The target is a type II toxin-antitoxin system RelE/ParE family toxin from Parabacteroides leei.

Target sequence: MKYKRDLILYKDYFNDFYGGLSQEVEKKVDYILWVIMTEDIIPAKYFRHIVGVKGLYEIRIEYEGNIYRIFCCLDEGQIVVLFNGFQKKTQKSPLQQTRQARKIMNEYLKEKKGK

Starting binder sequence: MSFRERLAERILRWTDRDEEEKLARRGIPPEAVDEIGRVHDEAMERDPRLIGSPEVDARFREIARRYGIEDRLDQAIFAVERRRLLRALRRERR

Folding the sequences together gives this model.
């Protein structure tokens, strides 16, 4: 099968998040990442653009009442660059996590251009 | 080794026996997983945008209601997703 997208990690952000997950949630994340690499059209249930932040996307994971998000950008050449992730709590504002992801994305893009 | 290759190696270490035991402990009949799987796979083939849509979710809930597993629907759906992924990986390695 020819892959539609490649996934790359920027620094340790994704691994730091992933390493704190239960094994079952890790498997759910793995499935969704595979869908992102292989499906021509990614279900919106799993992958959405962040409104108001050009280039920033979220990978959406829900399992057994727990909600997780992984931020990423879609770069040239069908490359998905994984950034930070977090578990969504009912009382926490998503804006803080989005601002962190925007800062990470800008750091990545600046580093890429300097090469 | 690419991230894709590392991911595939991790997934290939999943075992079908462990998943079957988990489903049995949760009281999820194989028949329910099969019915949900047909709906899921049809949607993915037709238009993946249907995954998470009210139409497809309603079909999943209706199946779960008939089998008495509404409170375990997430686990049944994940069993379908896991099965789909393993099939795709096994196909790729041929």
């Amino acid at each position: 099968m020819k892959y539609k997208r490649d996934l790359i990690l920027y620094k340790d952000y994704f691994n730091d998040f992933y390493g704190g997950l239960s094994q079952e949630v890790e498997k759910k994340v793995d499935y969704i990442l595979w869908v992102i690499m292989t499906e021509d059209i990614i279900p919106a249930k799993y992958f959405r653009h962040i409104v108001g932040v050009k280039g920033l996307y979220e990978i959406r994971i829900e399992y057994e009442g727990n909600i997780y998000r992984i931020f990423c950008c879609l770069d040239e050449g069908q490359i998905v660059v994984l950034f930070n992730g977090f578990q969504k709590k009912t009382q926490k504002s998503p804006l803080q996590q989005t601002r962190q992801a925007r800062k990470i994305m800008n750091e990545y893009l600046k580093e890429k251009k300097g090469k | 080794m690419s991230f894709r290759e590392r991911l595939a190696e991790r997934i290939l270490r999943w075992t079908d026996r462990d998943e079957e035991e988990k489903l049995a402990r949760r009281g999820i009949p194989p028949e329910a997983v099969d019915e949900i799987g047909r709906v899921h796979d049809e949607a993915m083939e037709r238009d993946p945008r249907l995954i998470g849509s009210p139409e497809v979710d309603a079909r999943f809930r209706e199946i779960a209601r008939r089998y008495g597993i509404e409170d375990r629907l997430d686990q049944a759906i994940f069993a379908v997703e896991r099965r789909r992924l393993l099939r795709a990986l096994r196909r790729e390695r041929r």

Every structure and outcome described here is a computational prediction, and none has been measured.

## Variant 1

W14→R + H40→Y ranks better than the starting design and becomes the reference. In a binder loop, W14 lies against target K27 and D30; arginine still touches K27 and adds salt bridges to target E26 and D30. On binder helix 3, H40 only grazes target Y31, whereas tyrosine rests against it and hydrogen-bonds to target Y31 and Y46. Either swap could account for the gain.

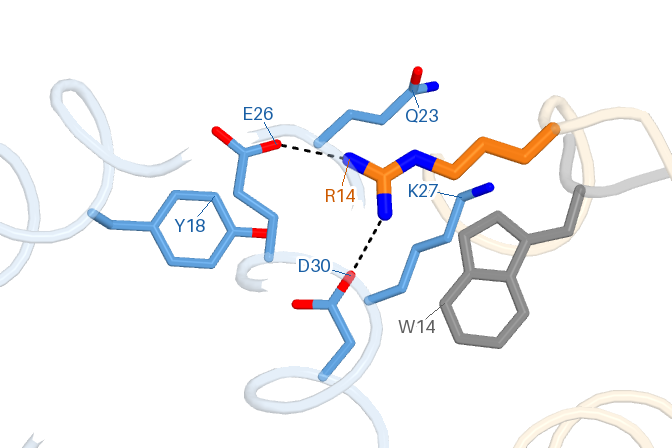
W14→R near target E26, K27 and D30, with the old side chain gray, the new one orange and target residues blue. Each close-up shows one of several predicted models, with close polar atoms joined by dashes; the description keeps to bonds found in a majority of the models.

## Variant 2

I11→L + R14→Y ranks worse than the reference. Leucine, on binder helix 1, loses isoleucine's contact with target D30. Tyrosine stays beside target K27 but, being uncharged, cannot keep the salt bridges to E26 and D30. The reduced contact with this acidic patch may explain the decline.

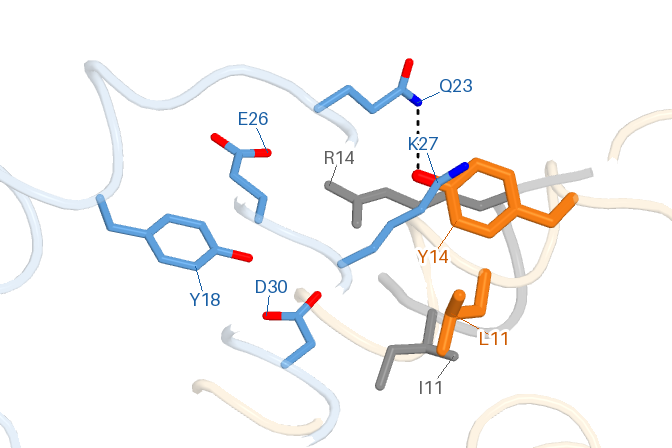
R14→Y and I11→L beside target E26, K27 and D30.

## Variant 3

With F3→N + M44→Y + A88→K, the design ranks worse. F3, on binder helix 1, sits among the hydrophobic target residues L7, L9, F14 and L33. The smaller, polar asparagine reaches only target L7, hydrogen-bonding to its backbone. Y44 keeps methionine's contacts with target E39 and P43, while K88 trades contact with target W34 for a salt bridge to E39. Lost hydrophobic burial is a plausible cause.

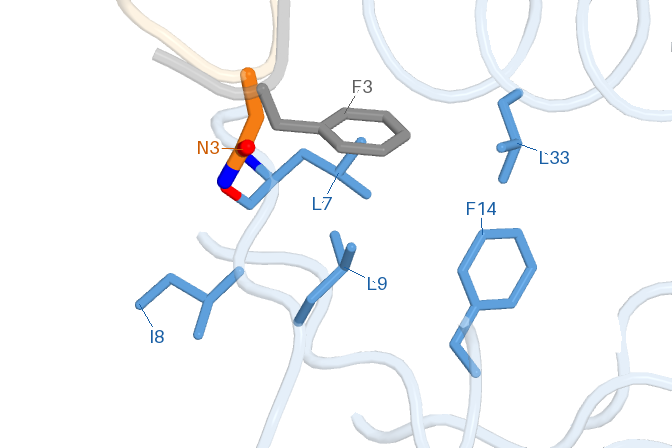
F3→N near target L7, L9, F14 and L33.

## Variant 4

F3→L + E81→L + R84→T ranks far worse. Leucine at position 3 retains target L7 and L9 but not F14 or L33. On binder helix 5, E81 forms a salt bridge with target K28 and a hydrogen bond with Y46; leucine can make neither and touches target V35 instead. T84 loses arginine's hydrogen bond to target Y31, and binder Y40 parts from both target tyrosines. The collapse of this polar network probably contributes.

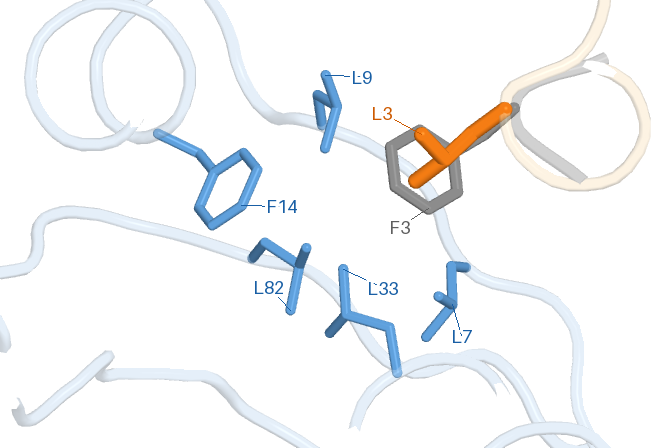
F3→L with target L7, L9, F14 and L33.

## Variant 5

I11→Y + K22→F + R26→H ranks better, and all three swaps pass into the new reference. Y11 extends isoleucine's contact with target D30 to K27, and its hydroxyl allows a hydrogen bond to D30. On binder helix 2, F22 gives up a salt bridge to target E24 but removes a positive charge near target K27. H26 loses the salt bridge to target E64. Elsewhere, binder R10 gains one with target E26. The added contacts and relieved repulsion may together outweigh the losses.

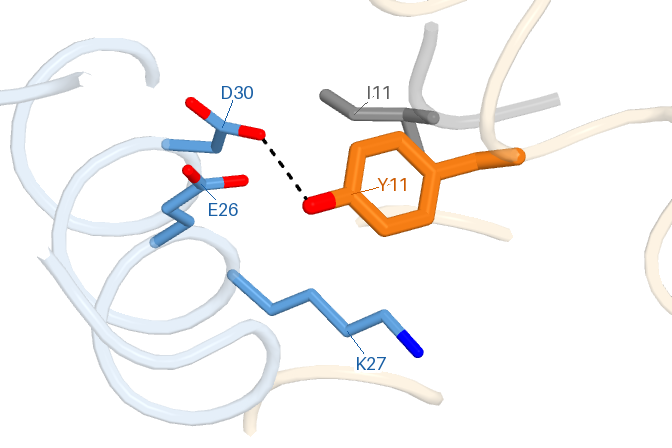
I11→Y alongside target E26, K27 and D30.

## Variant 6

The pair Y11→Q + F22→R ranks worse. Glutamine preserves the hydrogen bond to target D30 but lacks the ring that lay along K27 and D30. R22 forms a salt bridge with target E24, while again placing a positive charge near K27. Binder R10 also loses target E26. Restoring the bridge to E24 appears insufficient to offset these changes.

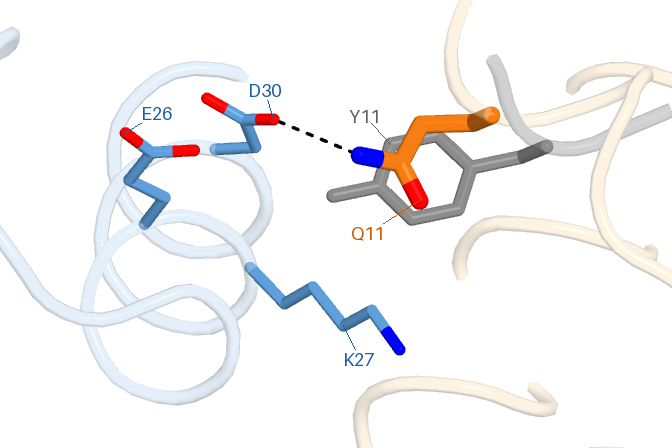
Y11→Q near target E26, K27 and D30.

## Variant 7

R4→E + Y40→W + A88→F ranks worse than the reference. On binder helix 1, E4 keeps arginine's contact with target Y3 but loses M37. Tryptophan at position 40 has no hydroxyl and only brushes target Y31 and Y46, without tyrosine's hydrogen bonds. F88 spreads beyond target W34 to K2, Y3 and T38, yet binder R84 and L85 no longer lie against target Y31. Extra contact in one place may come at the expense of the fit around Y31.

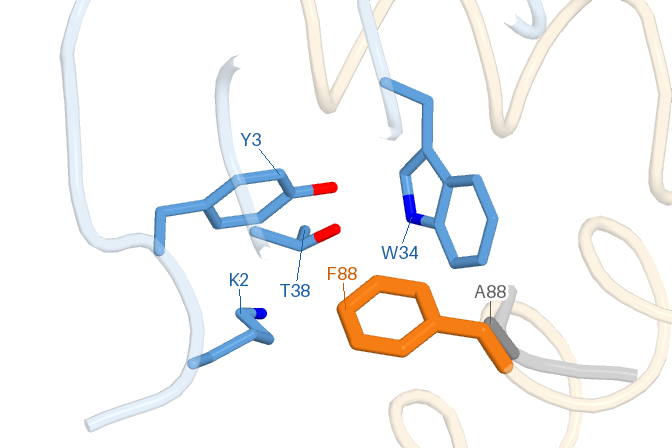
A88→F among target K2, Y3, W34 and T38.

## Variant 8

The design ranks far worse with F3→W + R4→H + R84→F. Tryptophan touches more of the target's hydrophobic patch, adding L9 and F14, and H4 retains target Y3 and M37. F84 stays against target Y31 but cannot hydrogen-bond to it, and binder Y11 loses its hydrogen bond to target D30. Both variants that replace R84 fare badly, which suggests a role for it, though the contacts hardly explain so large a drop.

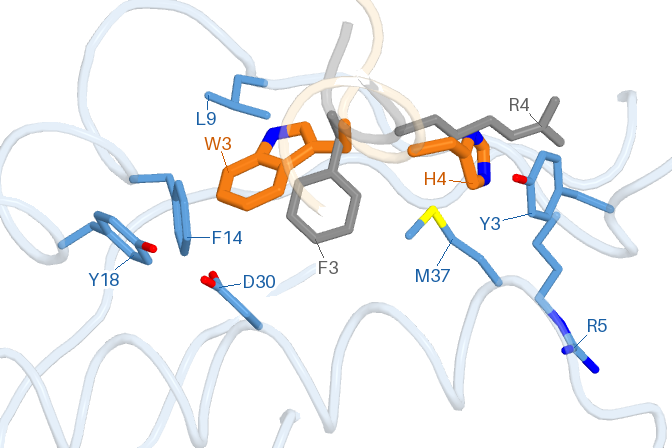
F3→W and R4→H with target Y3, L9, F14 and M37.

## Variant 9

Y11→L + Q75→L ranks far worse. L11 touches target D30 and W34 but gives up K27 and the hydrogen bond to D30. On binder helix 5, Q75 hydrogen-bonds to E64 in a target loop; leucine lies against target Y63 instead. Each swap removes a polar partner from a target carboxylate, and their effects are not separated here.

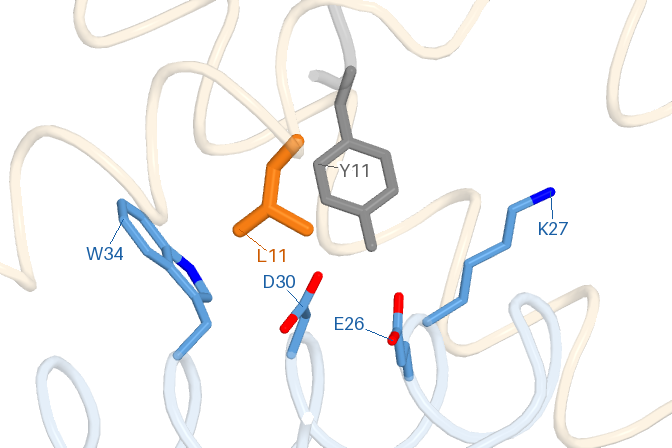
Y11→L near target K27, D30 and W34.

## Variant 10

R6→I + L7→S + D74→Y also ranks far worse. Binder position 6 has no persistent target contact before or after. Serine at position 7 hydrogen-bonds to target D30 but loses leucine's contact with W34. D74, on binder helix 5, hydrogen-bonds to the backbone of target E64, whereas tyrosine finds no lasting partner. Losing either the hydrophobic contact or the hold on this loop could be costly.

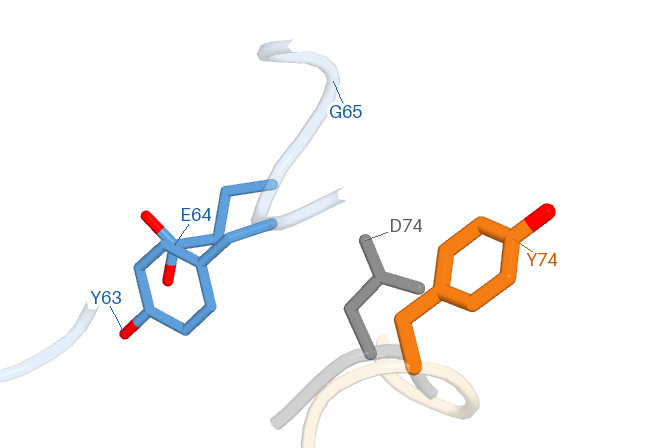
D74→Y beside target Y63, E64 and G65.

## Variant 11

E81→F + E92→L ranks far worse. The complex cannot be modelled with confidence, so the new contacts are unknown. In the reference, E81 engages target K28, Y31 and Y46, and E92, near the end of binder helix 5, hydrogen-bonds to target Y3. Neither replacement can form these polar bonds. As in variant 4, a hydrophobic residue at position 81 accompanies a large decline.

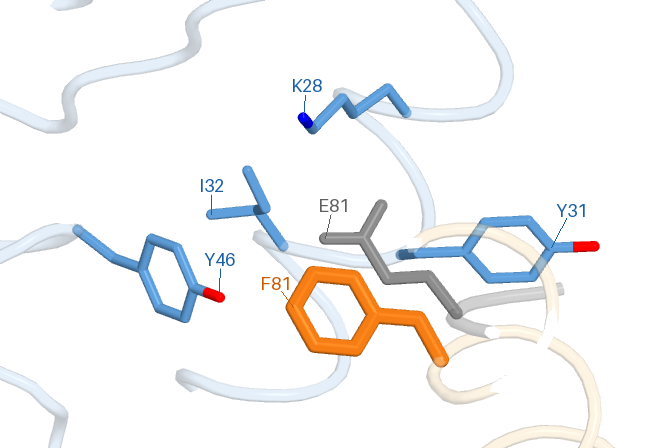
E81→F with target K28, Y31 and Y46.

## Variant 12

F3→W + Y11→R + E81→V ranks far worse, again without a reliable model of the complex. Tryptophan adds bulk at the target's hydrophobic patch, and arginine brings a positive charge to a position facing both target D30 and K27. Valine cannot bond to target K28 or Y46. The recurring loss of E81 is a likely contributor, although tryptophan at position 3 also appears in the poorly ranked variant 8.

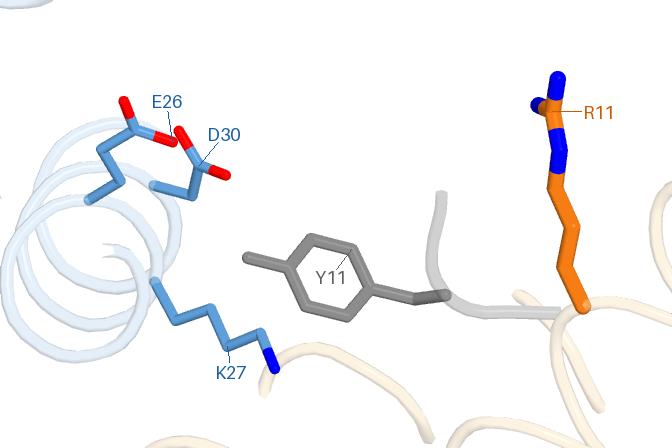
Y11→R near target E26, K27 and D30, with the variant laid onto the earlier design's pose.

## Variant 13

Two swaps on binder helix 5, F78→L + L85→S, give a design that ranks worse. Leucine at position 78 keeps phenylalanine's neighbours, target E24, K27, K28 and Y63. L85 spans target Y31 and W34, but serine reaches only W34. Poorer cover of these aromatic rings is the more visible explanation, though the smaller side chain at 78 may also matter.

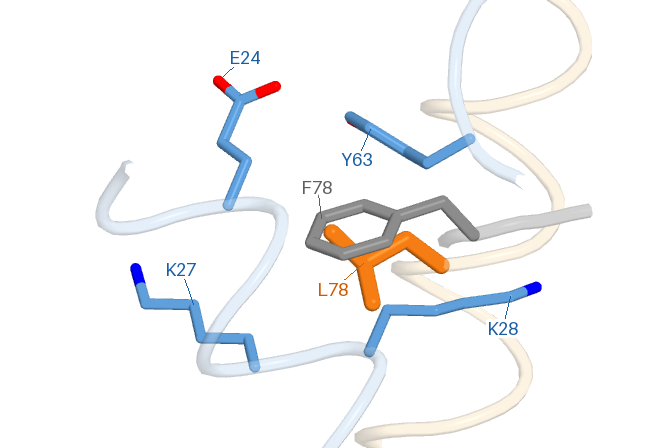
F78→L among target E24, K27, K28 and Y63.

## Variant 14

Y11→L + Y40→F + F78→H ranks about the same as the reference, which is retained. L11 makes only slight contact with target D30. F40 remains against target Y31 but loses the hydrogen bonds to Y31 and Y46. H78 keeps phenylalanine's contacts and adds hydrogen bonds to the side chain and backbone of target E24. Either these compensate, or the two tyrosine hydroxyls contribute little. Leucine at 11 is tolerated here, which points toward Q75→L as the main problem in variant 9.

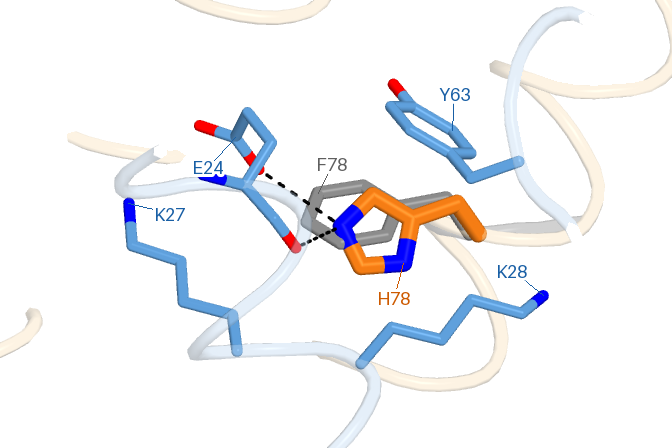
F78→H with target E24, K27, K28 and Y63.

## Variant 15

R10→E + E92→F leaves the ranking essentially unchanged, and neither swap is kept. On binder helix 1, R10 hydrogen-bonds to target Y18 and forms salt bridges with E26 and D30. Glutamate loses these and puts a like charge near D30, while binder Y11 loses its contacts with target K27 and D30. F92 exchanges target Y3 for M1. Binder R4 gains a salt bridge to target D6, but the contacts do not readily explain why so much loss is tolerated.

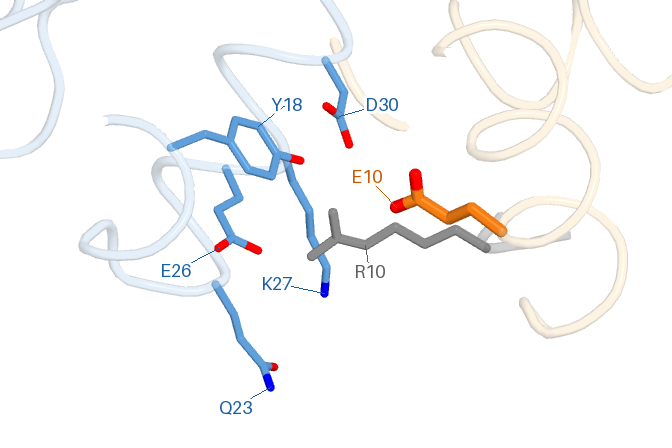
R10→E near target Y18, E26 and D30.

## Variant 16

R4→E + M44→Y ranks worse. E4 hydrogen-bonds to target Y3 and touches W34 but loses M37, and binder E92 no longer contacts target Y3. On binder helix 3, Y44 keeps target E39 but loses P43. Each swap has already appeared in a variant that ranks worse. The long, flexible arginine and methionine may fit these sites more easily.

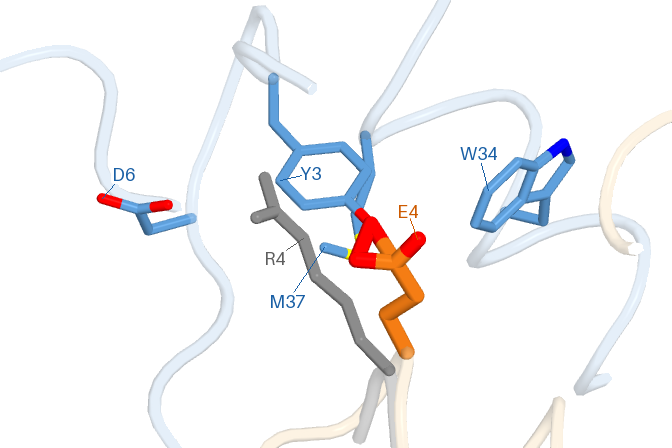
R4→E with target Y3, D6, W34 and M37.

## Variant 17

F3→Y + E81→Q ranks level with the reference and is not carried forward. Tyrosine retains target L7, L33 and M37, adds L9 and hydrogen-bonds to D30. Q81 replaces the salt bridge to target K28 with a hydrogen bond, and keeps the bond to Y46 and the contact with Y31. Set against leucine, phenylalanine and valine, this suggests that position 81 needs hydrogen bonding more than a negative charge.

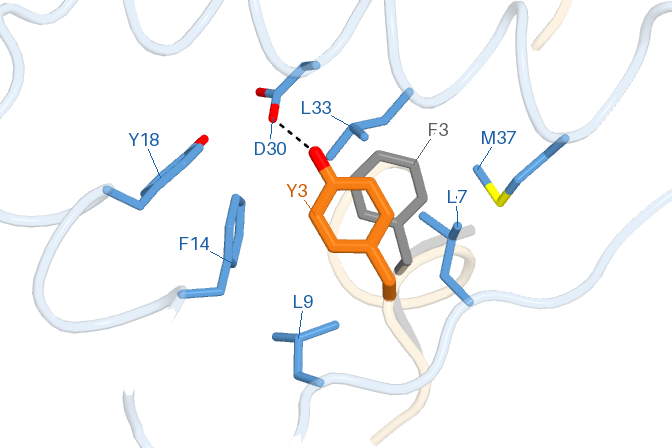
F3→Y among target L7, L9, D30, L33 and M37.

## Variant 18

For Y11→I + R13→E + R14→W, the ranking is about the same, so the reference stands. I11 only grazes target D30, and loop position 13 has no lasting target contact with either residue. In this reference, R14 no longer forms its earlier salt bridges and sits near the like charge of target K27; tryptophan lies against that lysine instead. Relief of the repulsion may balance the loss of Y11.

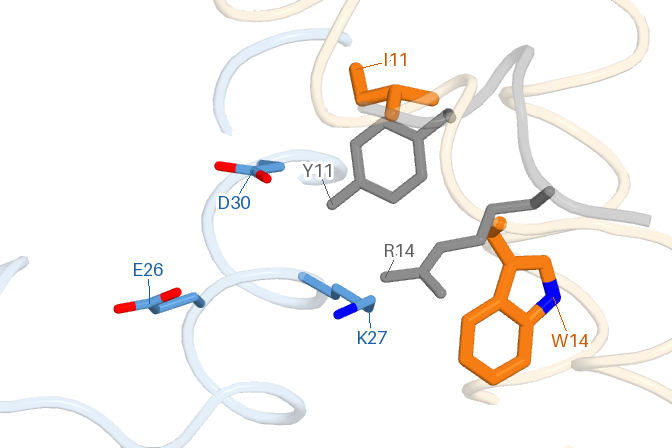
Y11→I and R14→W beside target E26, K27 and D30.

## Variant 19

R6→N + Y11→Q + D74→Y ranks far worse. Binder position 6 again has no persistent target contact, and Q11 keeps only the hydrogen bond to target D30. Y74 hydrogen-bonds to target E62 in place of the E64 backbone. Binder R10 and R25 lose their salt bridges to target E26 and E24, respectively. Variant 10 shares D74→Y and the large decline, which implicates that swap, although both variants also replace R6.

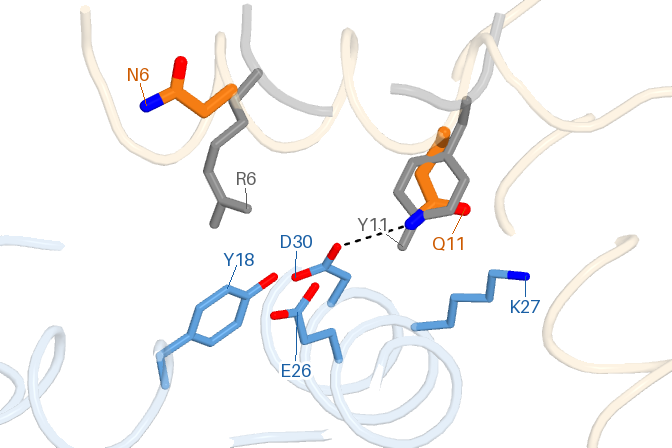
Y11→Q and R6→N near target Y18, E26, K27 and D30.

## Final design

The best design overall is variant 5, which carries I11→Y + W14→R + K22→F + R26→H + H40→Y. It ranks far better than the starting design, and its interface is predicted with confidence.

Final binder sequence: MSFRERLAERYLRRTDRDEEEFLARHGIPPEAVDEIGRVYDEAMERDPRLIGSPEVDARFREIARRYGIEDRLDQAIFAVERRRLLRALRRERR

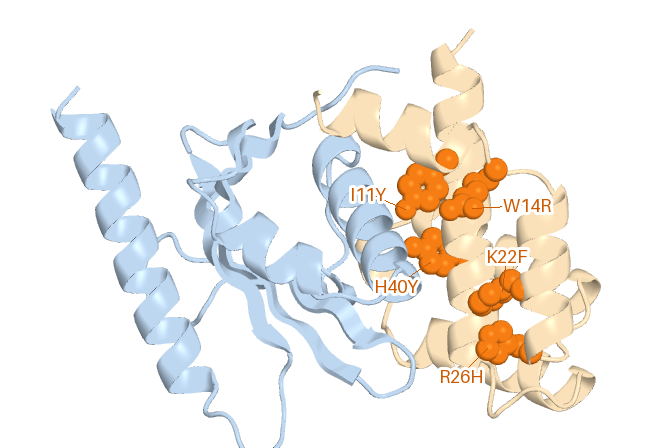
The whole final complex, with the target pale blue, the binder pale orange and side chains that differ from the start shown as orange spheres.

The predictions favor a binder that covers the target helix bearing K27, K28, D30, Y31 and W34, mainly through binder helices 1 and 5. Because every variant combines swaps, preferences at single positions remain inferences.

The clearest preference is at binder position 81, where glutamate or glutamine can bond to target K28 and Y46; every variant with a hydrophobic residue there ranks far worse. Nearby, the predictions favor binder R84 for hydrogen bonding to target Y31, L85 for covering Y31 and W34, and tyrosine or phenylalanine at 40. Binder D74 and Q75 supply polar contacts to the target's E64 loop, and phenylalanine or histidine suits position 78.

On binder helix 1, the predictions favor phenylalanine or tyrosine at position 3 against the patch around target L7 and L33, arginine at 4 beside target Y3 and M37, and leucine at 7 against target W34. Binder Y11 fits target K27 and D30 well, but it can be replaced in some combinations without an overall penalty, as can R10, R14 and E92.

Swaps to avoid, on this evidence, are those that strip polar groups from binder positions 75, 81 or 84, put tyrosine at 44 or 74, enlarge A88, or place small polar residues at 3, 7 or 85.